Reshaping a nanobody against a viral GroES

We begin with a 125-residue nanobody that lays its long CDR3 loop along a strand of its target, with CDR1 and CDR2 settling alongside. That target is the co-chaperonin GroES from an uncultured virus.

Here is the nanobody: QVQLVESGGGSVQAGGSLRLSCAASGQTSSIYEMGWFRQAPGKEREGVAALNLNSGRRYYADSVKGRFTVSLDNAKNTVYLQMNSLKPEDTALYYCAARVRVERGGAEIPGPEYWGQGTQVTVSA

And here is the target: MKEIIPLGDKVVIKPIEETETQYGNIVVPDLGKEKPSMGEVVAAGKGRLSEYGKFIGTTVQVGDTVVVPNFGAQKVFVEGEEYLVCREQDIMCVIKETKQEDDK

The two are predicted to dock like this:
Amino acid sequence: MKEIIPLGDKVVIKPIEETETQYGNIVVPDLGKEKPSMGEVVAAGKGRLSEYGKFIGTTVQVGDTVVVPNFGAQKVFVEGEEYLVCREQDIMCVIKETKQEDDK
Amino acid sequence: QVQLVESGGGSVQAGGSLRLSCAASGQTSSIYEMGWFRQAPGKEREGVAALNLNSGRRYYADSVKGRFTVSLDNAKNTVYLQMNSLKPEDTALYYCAARVRVERGGAEIPGPEYWGQGTQVTVSA
Repeated sequence: MKEIIPLGDKVVIKPIEETETQYGNIVVPDLGKEKPSMGEVVAAGKGRLSEYGKFIGTTVQVGDTVVVPNFGAQKVFVEGEEYLVCREQDIMCVIKETKQEDDK
Repeated sequence: QVQLVESGGGSVQAGGSLRLSCAASGQTSSIYEMGWFRQAPGKEREGVAALNLNSGRRYYADSVKGRFTVSLDNAKNTVYLQMNSLKPEDTALYYCAARVRVERGGAEIPGPEYWGQGTQVTVSA
């Protein structure tokens, strides 16, 4: 089928419905008229060149769960499926399961 | 390339338990999700459980929630499916699957899916 290949530092995100996401005590705030979206990274550009010619690589990976604001991400529909495309710098955070330290 | 080998299938009476294993080998660092699917005779293959290796998020089909648990042993690159309170309708050929990431055109994107050959689970009434 069709692939979305992001350029530069762009990241493609498949939205996750918030009602099925549970990460312990982590709550994504509802600010009334702006609600951050959660999603899974489904493609990530490898990076961009700075104005000084230095390569700045992206750090998110395919499979990461991320939070983005609703503003600043472009909605794209491919074959009836909704995706969000934004720059990596527009991603608010990556949600990861933290390994508990159990040294005794 | 990634190879997946399932084990742990067998026959059990209703109410019993089984633990399936799926060992991954090859280029396992590219795997970002592993999961279990099943196919009963005359039915379409359906997803059972999955584990996202990046986020730790676990997914379950409604028909198995509360009875099945997916887990990972990172040291052995092995995903387990603990199946409790088994029912005759759980009888199926169970497949392990893995999703990998690859580089294409200067981007990281999903690569091909890899599948094991399956392990049979039979639950007697």

Numbering runs sequentially along each chain, without an antibody scheme. In CDR3, Gly106 and Glu108 make backbone hydrogen bonds with target Lys46 and Ala44, while the binder's Tyr32, Asn52 and Asn54 gather around target Gly63.

Every verdict on binding is a prediction from a computed structure, with nothing measured. We compare each candidate with the best design so far, which I call the template.

The Tyr32His/Asn52His/Glu108Val variant is predicted to bind far worse, and we drop it. In the template, Tyr32 rests against target Val62 and Gly63, while Asn52 and Glu108 hydrogen-bond to that stretch of backbone. The candidate cannot be placed reliably, and we cannot divide the blame among its substitutions.

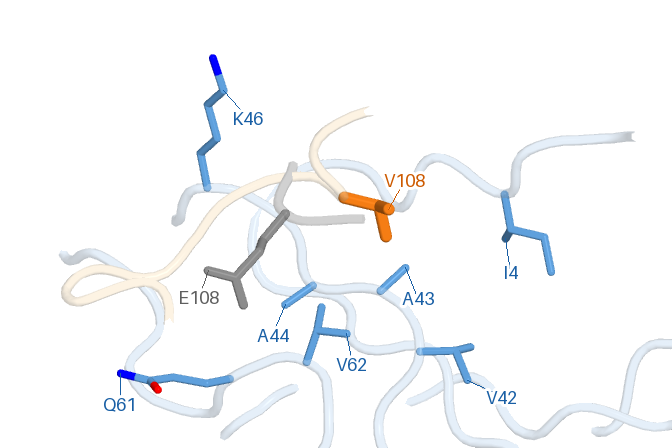
Glu108Val near target Ala44, Gln61 and Val62, with the old side chain gray, the new one orange and target residues blue. Throughout, dashed lines are the polar contacts of just the one model drawn; some don't hold up in repeat predictions, and the text doesn't count them.

With Asn52Asp, predicted binding is greatly diminished. Asparagine can donate a hydrogen bond to the backbone of target Gly63; aspartate cannot, and it brings negative charge toward target Glu40. Either could explain the loss, though the candidate has no dependable pose to check.

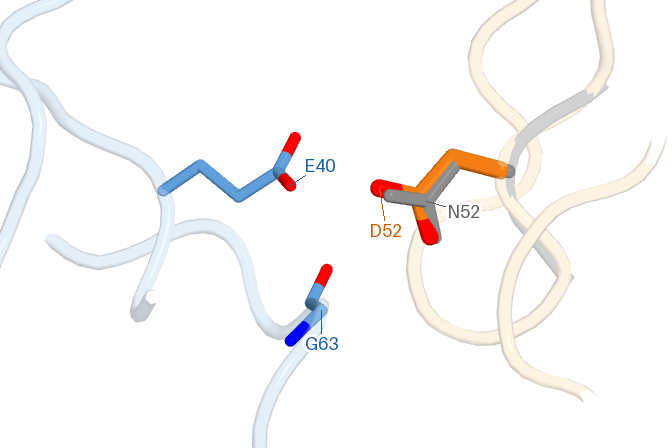
Asn52Asp, laid onto the earlier design's pose, beside target Glu40 and Gly63.

Applied to this binder, Gly106Thr is predicted to be neutral. The hydrogen bond to target Lys46 survives, presumably because it needs only backbone atoms. Binder Arg104 loses its contact with target Ile5 at little apparent cost, and the template keeps glycine.

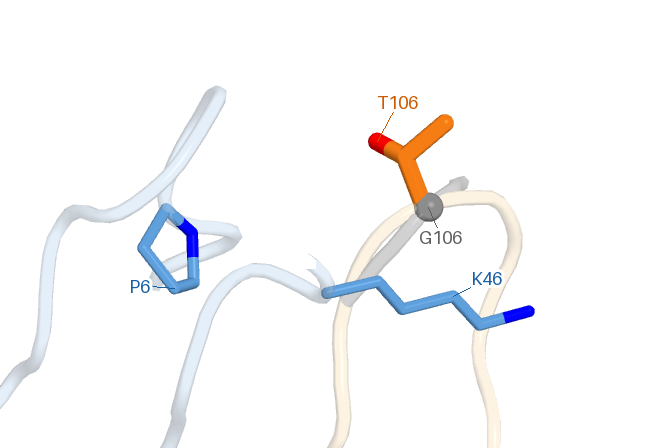
Gly106Thr with target Pro6 and Lys46.

The Glu103Pro/Ala107Thr/Glu108Phe variant will presumably bind much more weakly than the template. The original residues touch target Lys46, Pro6 and the Gln61–Val62 stretch, respectively. Proline might distort the loop, or the larger side chains might crowd it, but without a trustworthy pose the cause stays open.

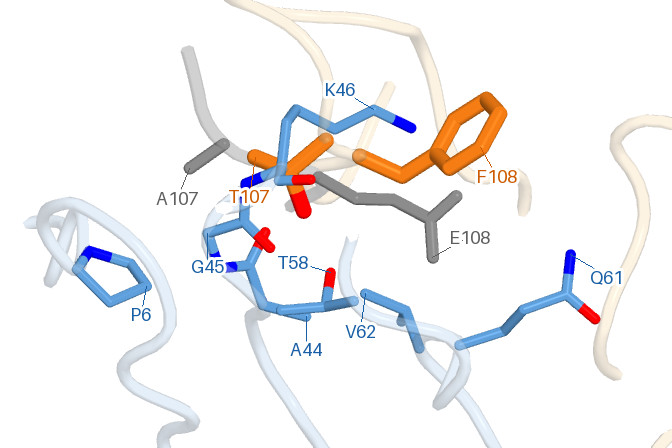
Glu108Phe and Ala107Thr, laid onto the earlier design's pose, near target Pro6, Ala44, Lys46 and Val62.

For Tyr32Val, the model expects binding to fall sharply. The tyrosine covers target Val62 and Gly63, and the valine candidate finds no convincing placement. A short, branched side chain probably cannot reach across that surface, however hydrophobic it is.

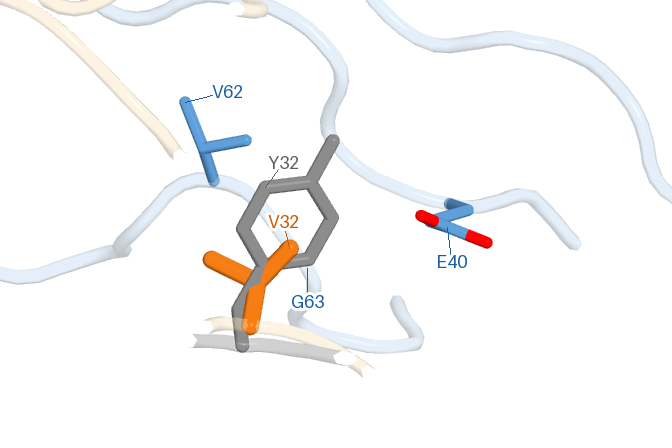
Tyr32Val beside target Glu40, Val62 and Gly63.

Against the template, Tyr32His comes out worse in the prediction, though the drop is smaller than with valine. Its placement is also uncertain. My inference is that a smaller, more polar ring only partly replaces tyrosine against target Val62 and Gly63. Our template is still the starting design.

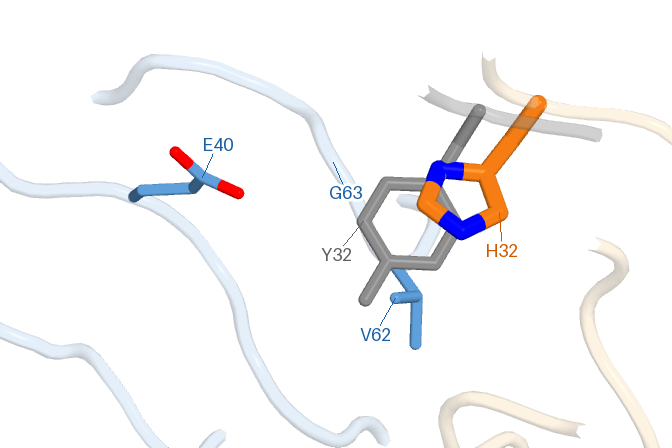
Tyr32His beside target Glu40, Val62 and Gly63.

The Pro110Ala variant is predicted to bind better and becomes the template. Alanine retains proline's contact with target Val42 and adds a backbone hydrogen bond to it. Proline has no amide hydrogen to donate, so replacing it plausibly lets CDR3 pair further along the target strand. Next door, binder Ile109 now meets target Glu3 and Ala43, although binder Glu108 loses its packing against target Gln61.

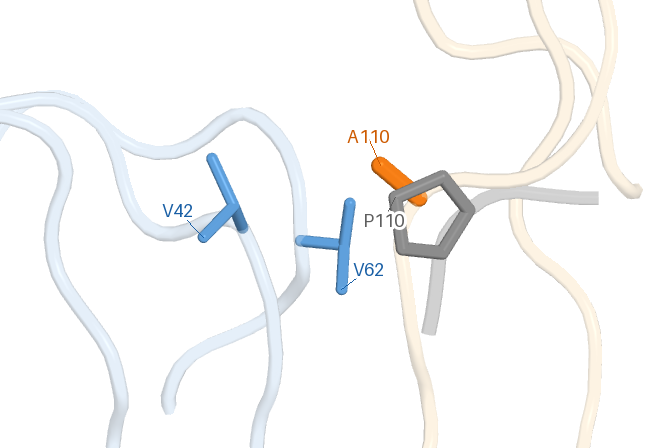
Pro110Ala with target Val42 and Val62.

With Asn52Thr/Arg58Lys/Ala110Val, modelled binding is severely diminished, and no reliable pose emerges. In this template Arg58 only grazes the target's tail, whereas Asn52 bonds to target Gly63 and Ala110 to target Val42. Branched side chains might disturb either bond, but this candidate cannot separate the effects.

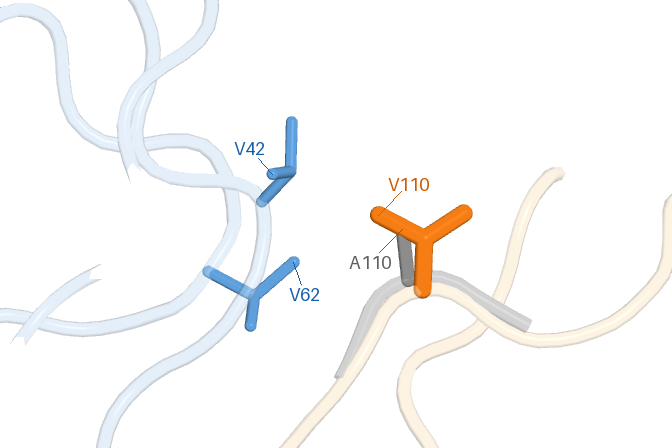
Ala110Val with target Val42 and Val62.

Ala107His/Glu108Gly/Ile109Leu is predicted to be strongly detrimental. It rewrites a continuous stretch that touches target Pro6, Ala44, Val62, Glu3 and Ala43. Histidine adds bulk, glycine loosens the backbone and leucine shifts a branch point. Any of these could matter, and the complex is too uncertain to tell us which.

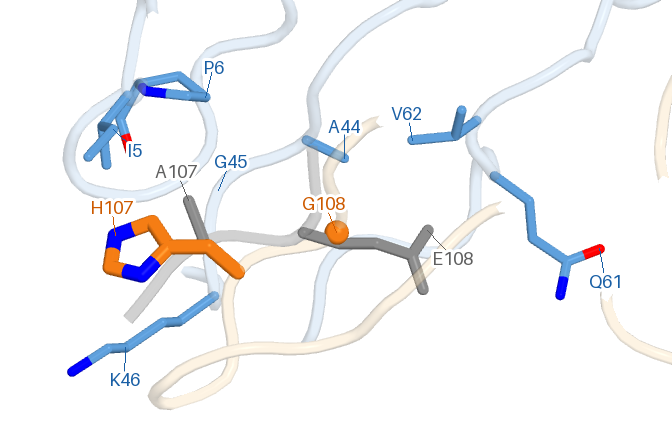
Ala107His and Glu108Gly near target Pro6, Ala44, Lys46 and Val62.

The Ile109Lys variant is expected to bind more weakly than the template. Yet lysine keeps the contact with target Ala43 and turns the packing against target Glu3 into a salt bridge, while binder Arg57 gains contact with target Ile16. These contacts do not explain the loss. Perhaps the charge pair fails to repay the cost of shedding water and giving up isoleucine's shape.

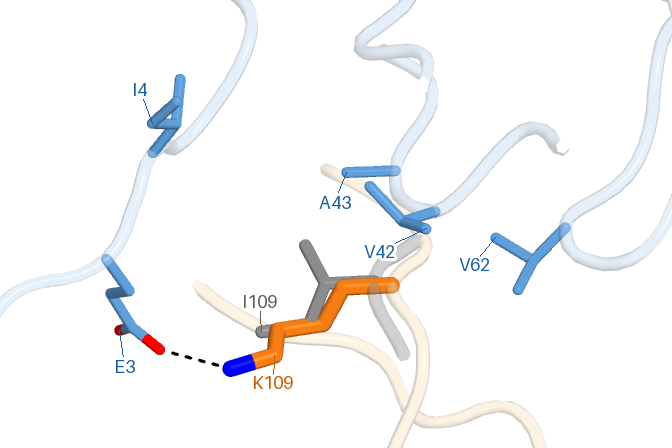
Ile109Lys among target Glu3, Ile4, Val42 and Ala43.

For Glu108Tyr, the model expects binding to rise, and we carry it forward with Ala110. The backbone bond to target Ala44 stays, while the side chain gives up its hydrogen bond and packing at target Val62 to lie against target Lys46. An aromatic face suits lysine's long side chain, which may account for the gain. Farther away, binder Arg58 gains a salt bridge with target Asp103, and binder Leu72 a backbone bond with target Lys104.

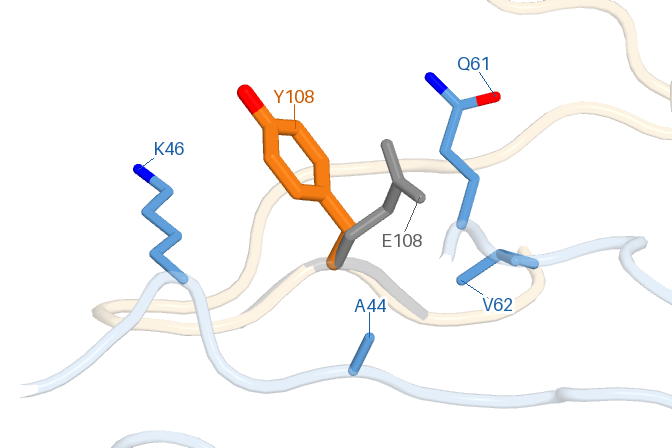
Glu108Tyr with target Ala44, Lys46, Gln61 and Val62.

Against this new template, Tyr108Gln is computed to be worse. Glutamine keeps the bond to target Ala44 but turns to target Gln61 and Val62, much like the original glutamate. Target Lys46 loses the ring and also its contacts with binder Glu103 and Gly106. This suggests that tyrosine helps hold the loop around that lysine.

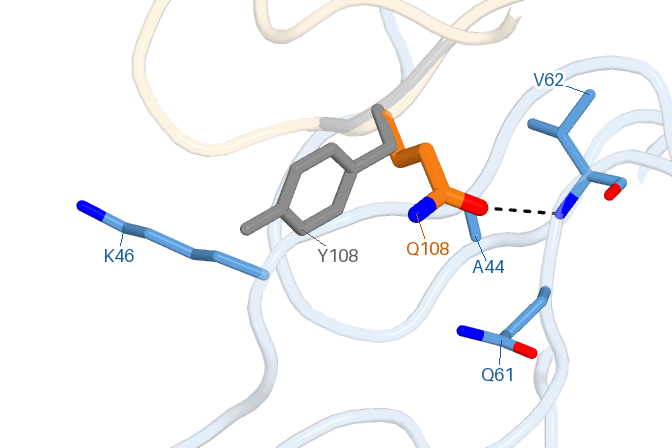
Tyr108Gln with target Ala44, Lys46, Gln61 and Val62.

The Ser55Glu/Gly56Arg/Gly105Arg variant is predicted to bind worse, so we set it aside. Position 55 loses its backbone bond to target Glu97, and the glutamate, though touching target Lys96, sits near the like charge of target Asp64. Arg56 merely brushes the target, and Arg105 trades a backbone bond to target Lys46 for contact with target Ile5. Binder Asn54 and Leu72 lose contacts too. Repulsion and lost hydrogen bonds may both contribute.

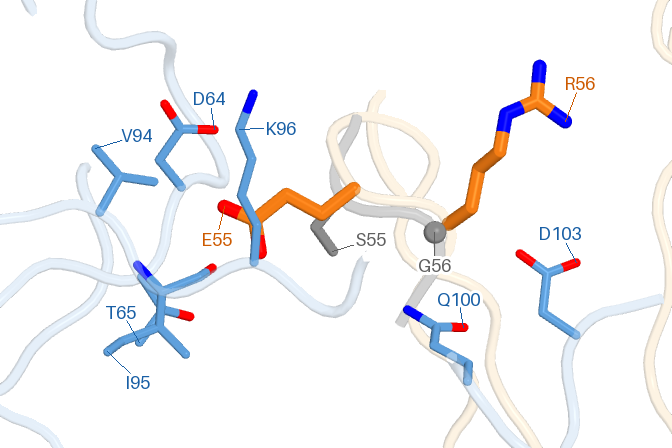
Ser55Glu and Gly56Arg, with the old binder laid onto the new pose, near target Asp64, Lys96 and Gln100.

With Tyr59Ile, predicted binding is preserved. Neither side chain makes lasting contact with the target from this CDR2 position, which probably explains the indifference. The template keeps tyrosine.

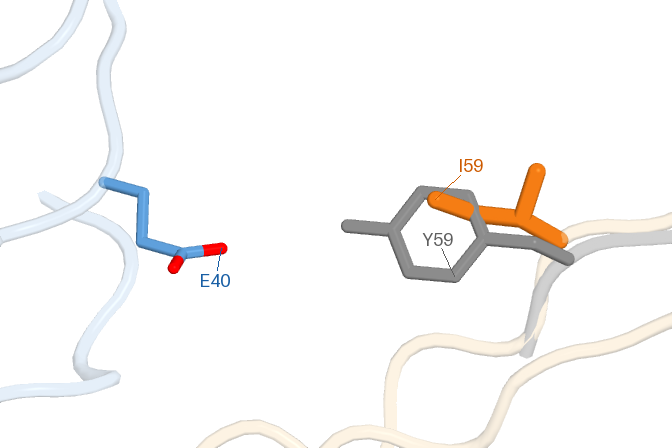
Tyr59Ile with target Glu40.

Val102Ile is predicted to be neutral, leaving the template unchanged. Although it lies in CDR3, this position has no stable target contact before or after, so the extra carbon seems to have nothing to engage.

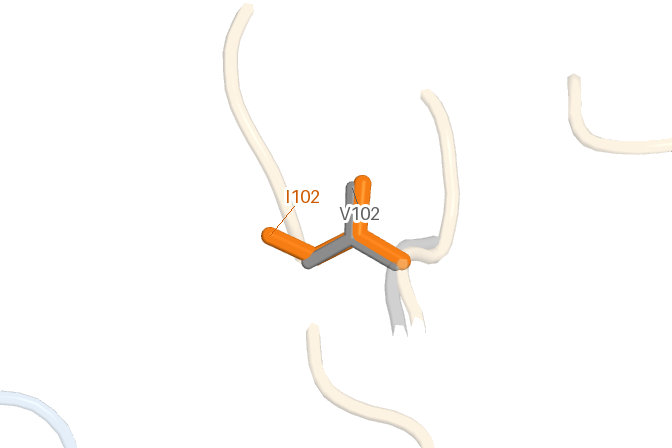
Val102Ile, with no target residue close enough to draw.

The Val100Pro/Val102Ile/Glu113Tyr variant is expected to bind more strongly and becomes the template. None of these CDR3 positions holds a target contact, before or after. The gains appear in CDR2, where Asn52 adds a hydrogen bond to target Glu40 and packing against target Gly63, and Arg57 meets target Ile16. A change in loop shape or stiffness may reseat the binder, but that is inference. Val102Ile was neutral alone, and the other substitutions were never isolated, so the credit goes to the combination.

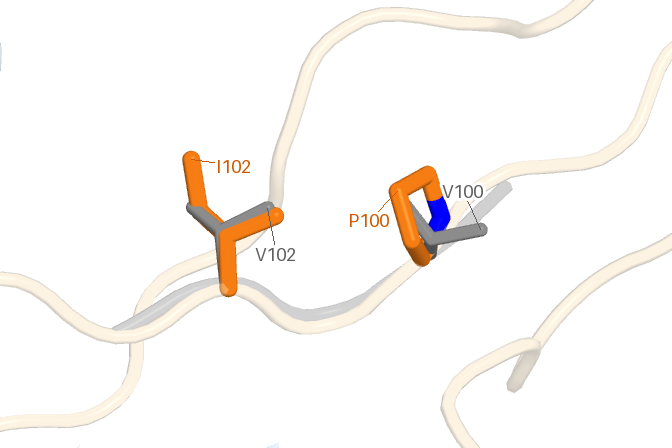
Val100Pro and Val102Ile, with no target residue close enough to draw.

That makes Val100Pro/Val102Ile/Glu108Tyr/Pro110Ala/Glu113Tyr our best design overall. It is predicted to bind far better than the start, with moderate confidence in the modelled interface.

Here is its sequence: QVQLVESGGGSVQAGGSLRLSCAASGQTSSIYEMGWFRQAPGKEREGVAALNLNSGRRYYADSVKGRFTVSLDNAKNTVYLQMNSLKPEDTALYYCAARPRIERGGAYIAGPYYWGQGTQVTVSA

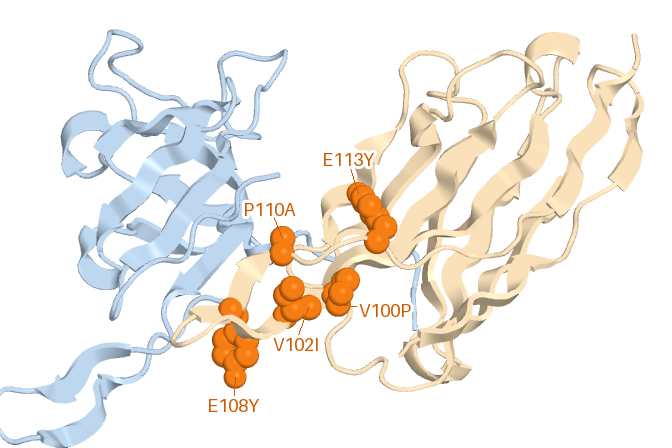
The whole final complex, with the target pale blue, the binder pale orange and side chains that differ from the start as orange spheres.

So what does this target want? The predictions favor a CDR3 whose backbone pairs with target Lys46, Ala44 and Val42 through binder positions 106, 108 and 110. Along that stretch they favor tyrosine at 108, isoleucine over lysine at 109, and a small residue with a free backbone amide at 110, while 106 accepts glycine or threonine. Away from the contact surface, they favor Pro100, Ile102 and Tyr113 as a set.

Around target Gly63, the preference is for a large ring at binder position 32 and a neutral amide at 52. Salt bridges from binder Arg57, Arg58, Glu103 and Arg104 complete the modelled interface, though none of those residues is tested alone. The predictions argue against shrinking Tyr32, bringing acidic side chains toward target Glu40 or probably Asp64, and assuming that a new salt bridge is worth more than the packing it replaces.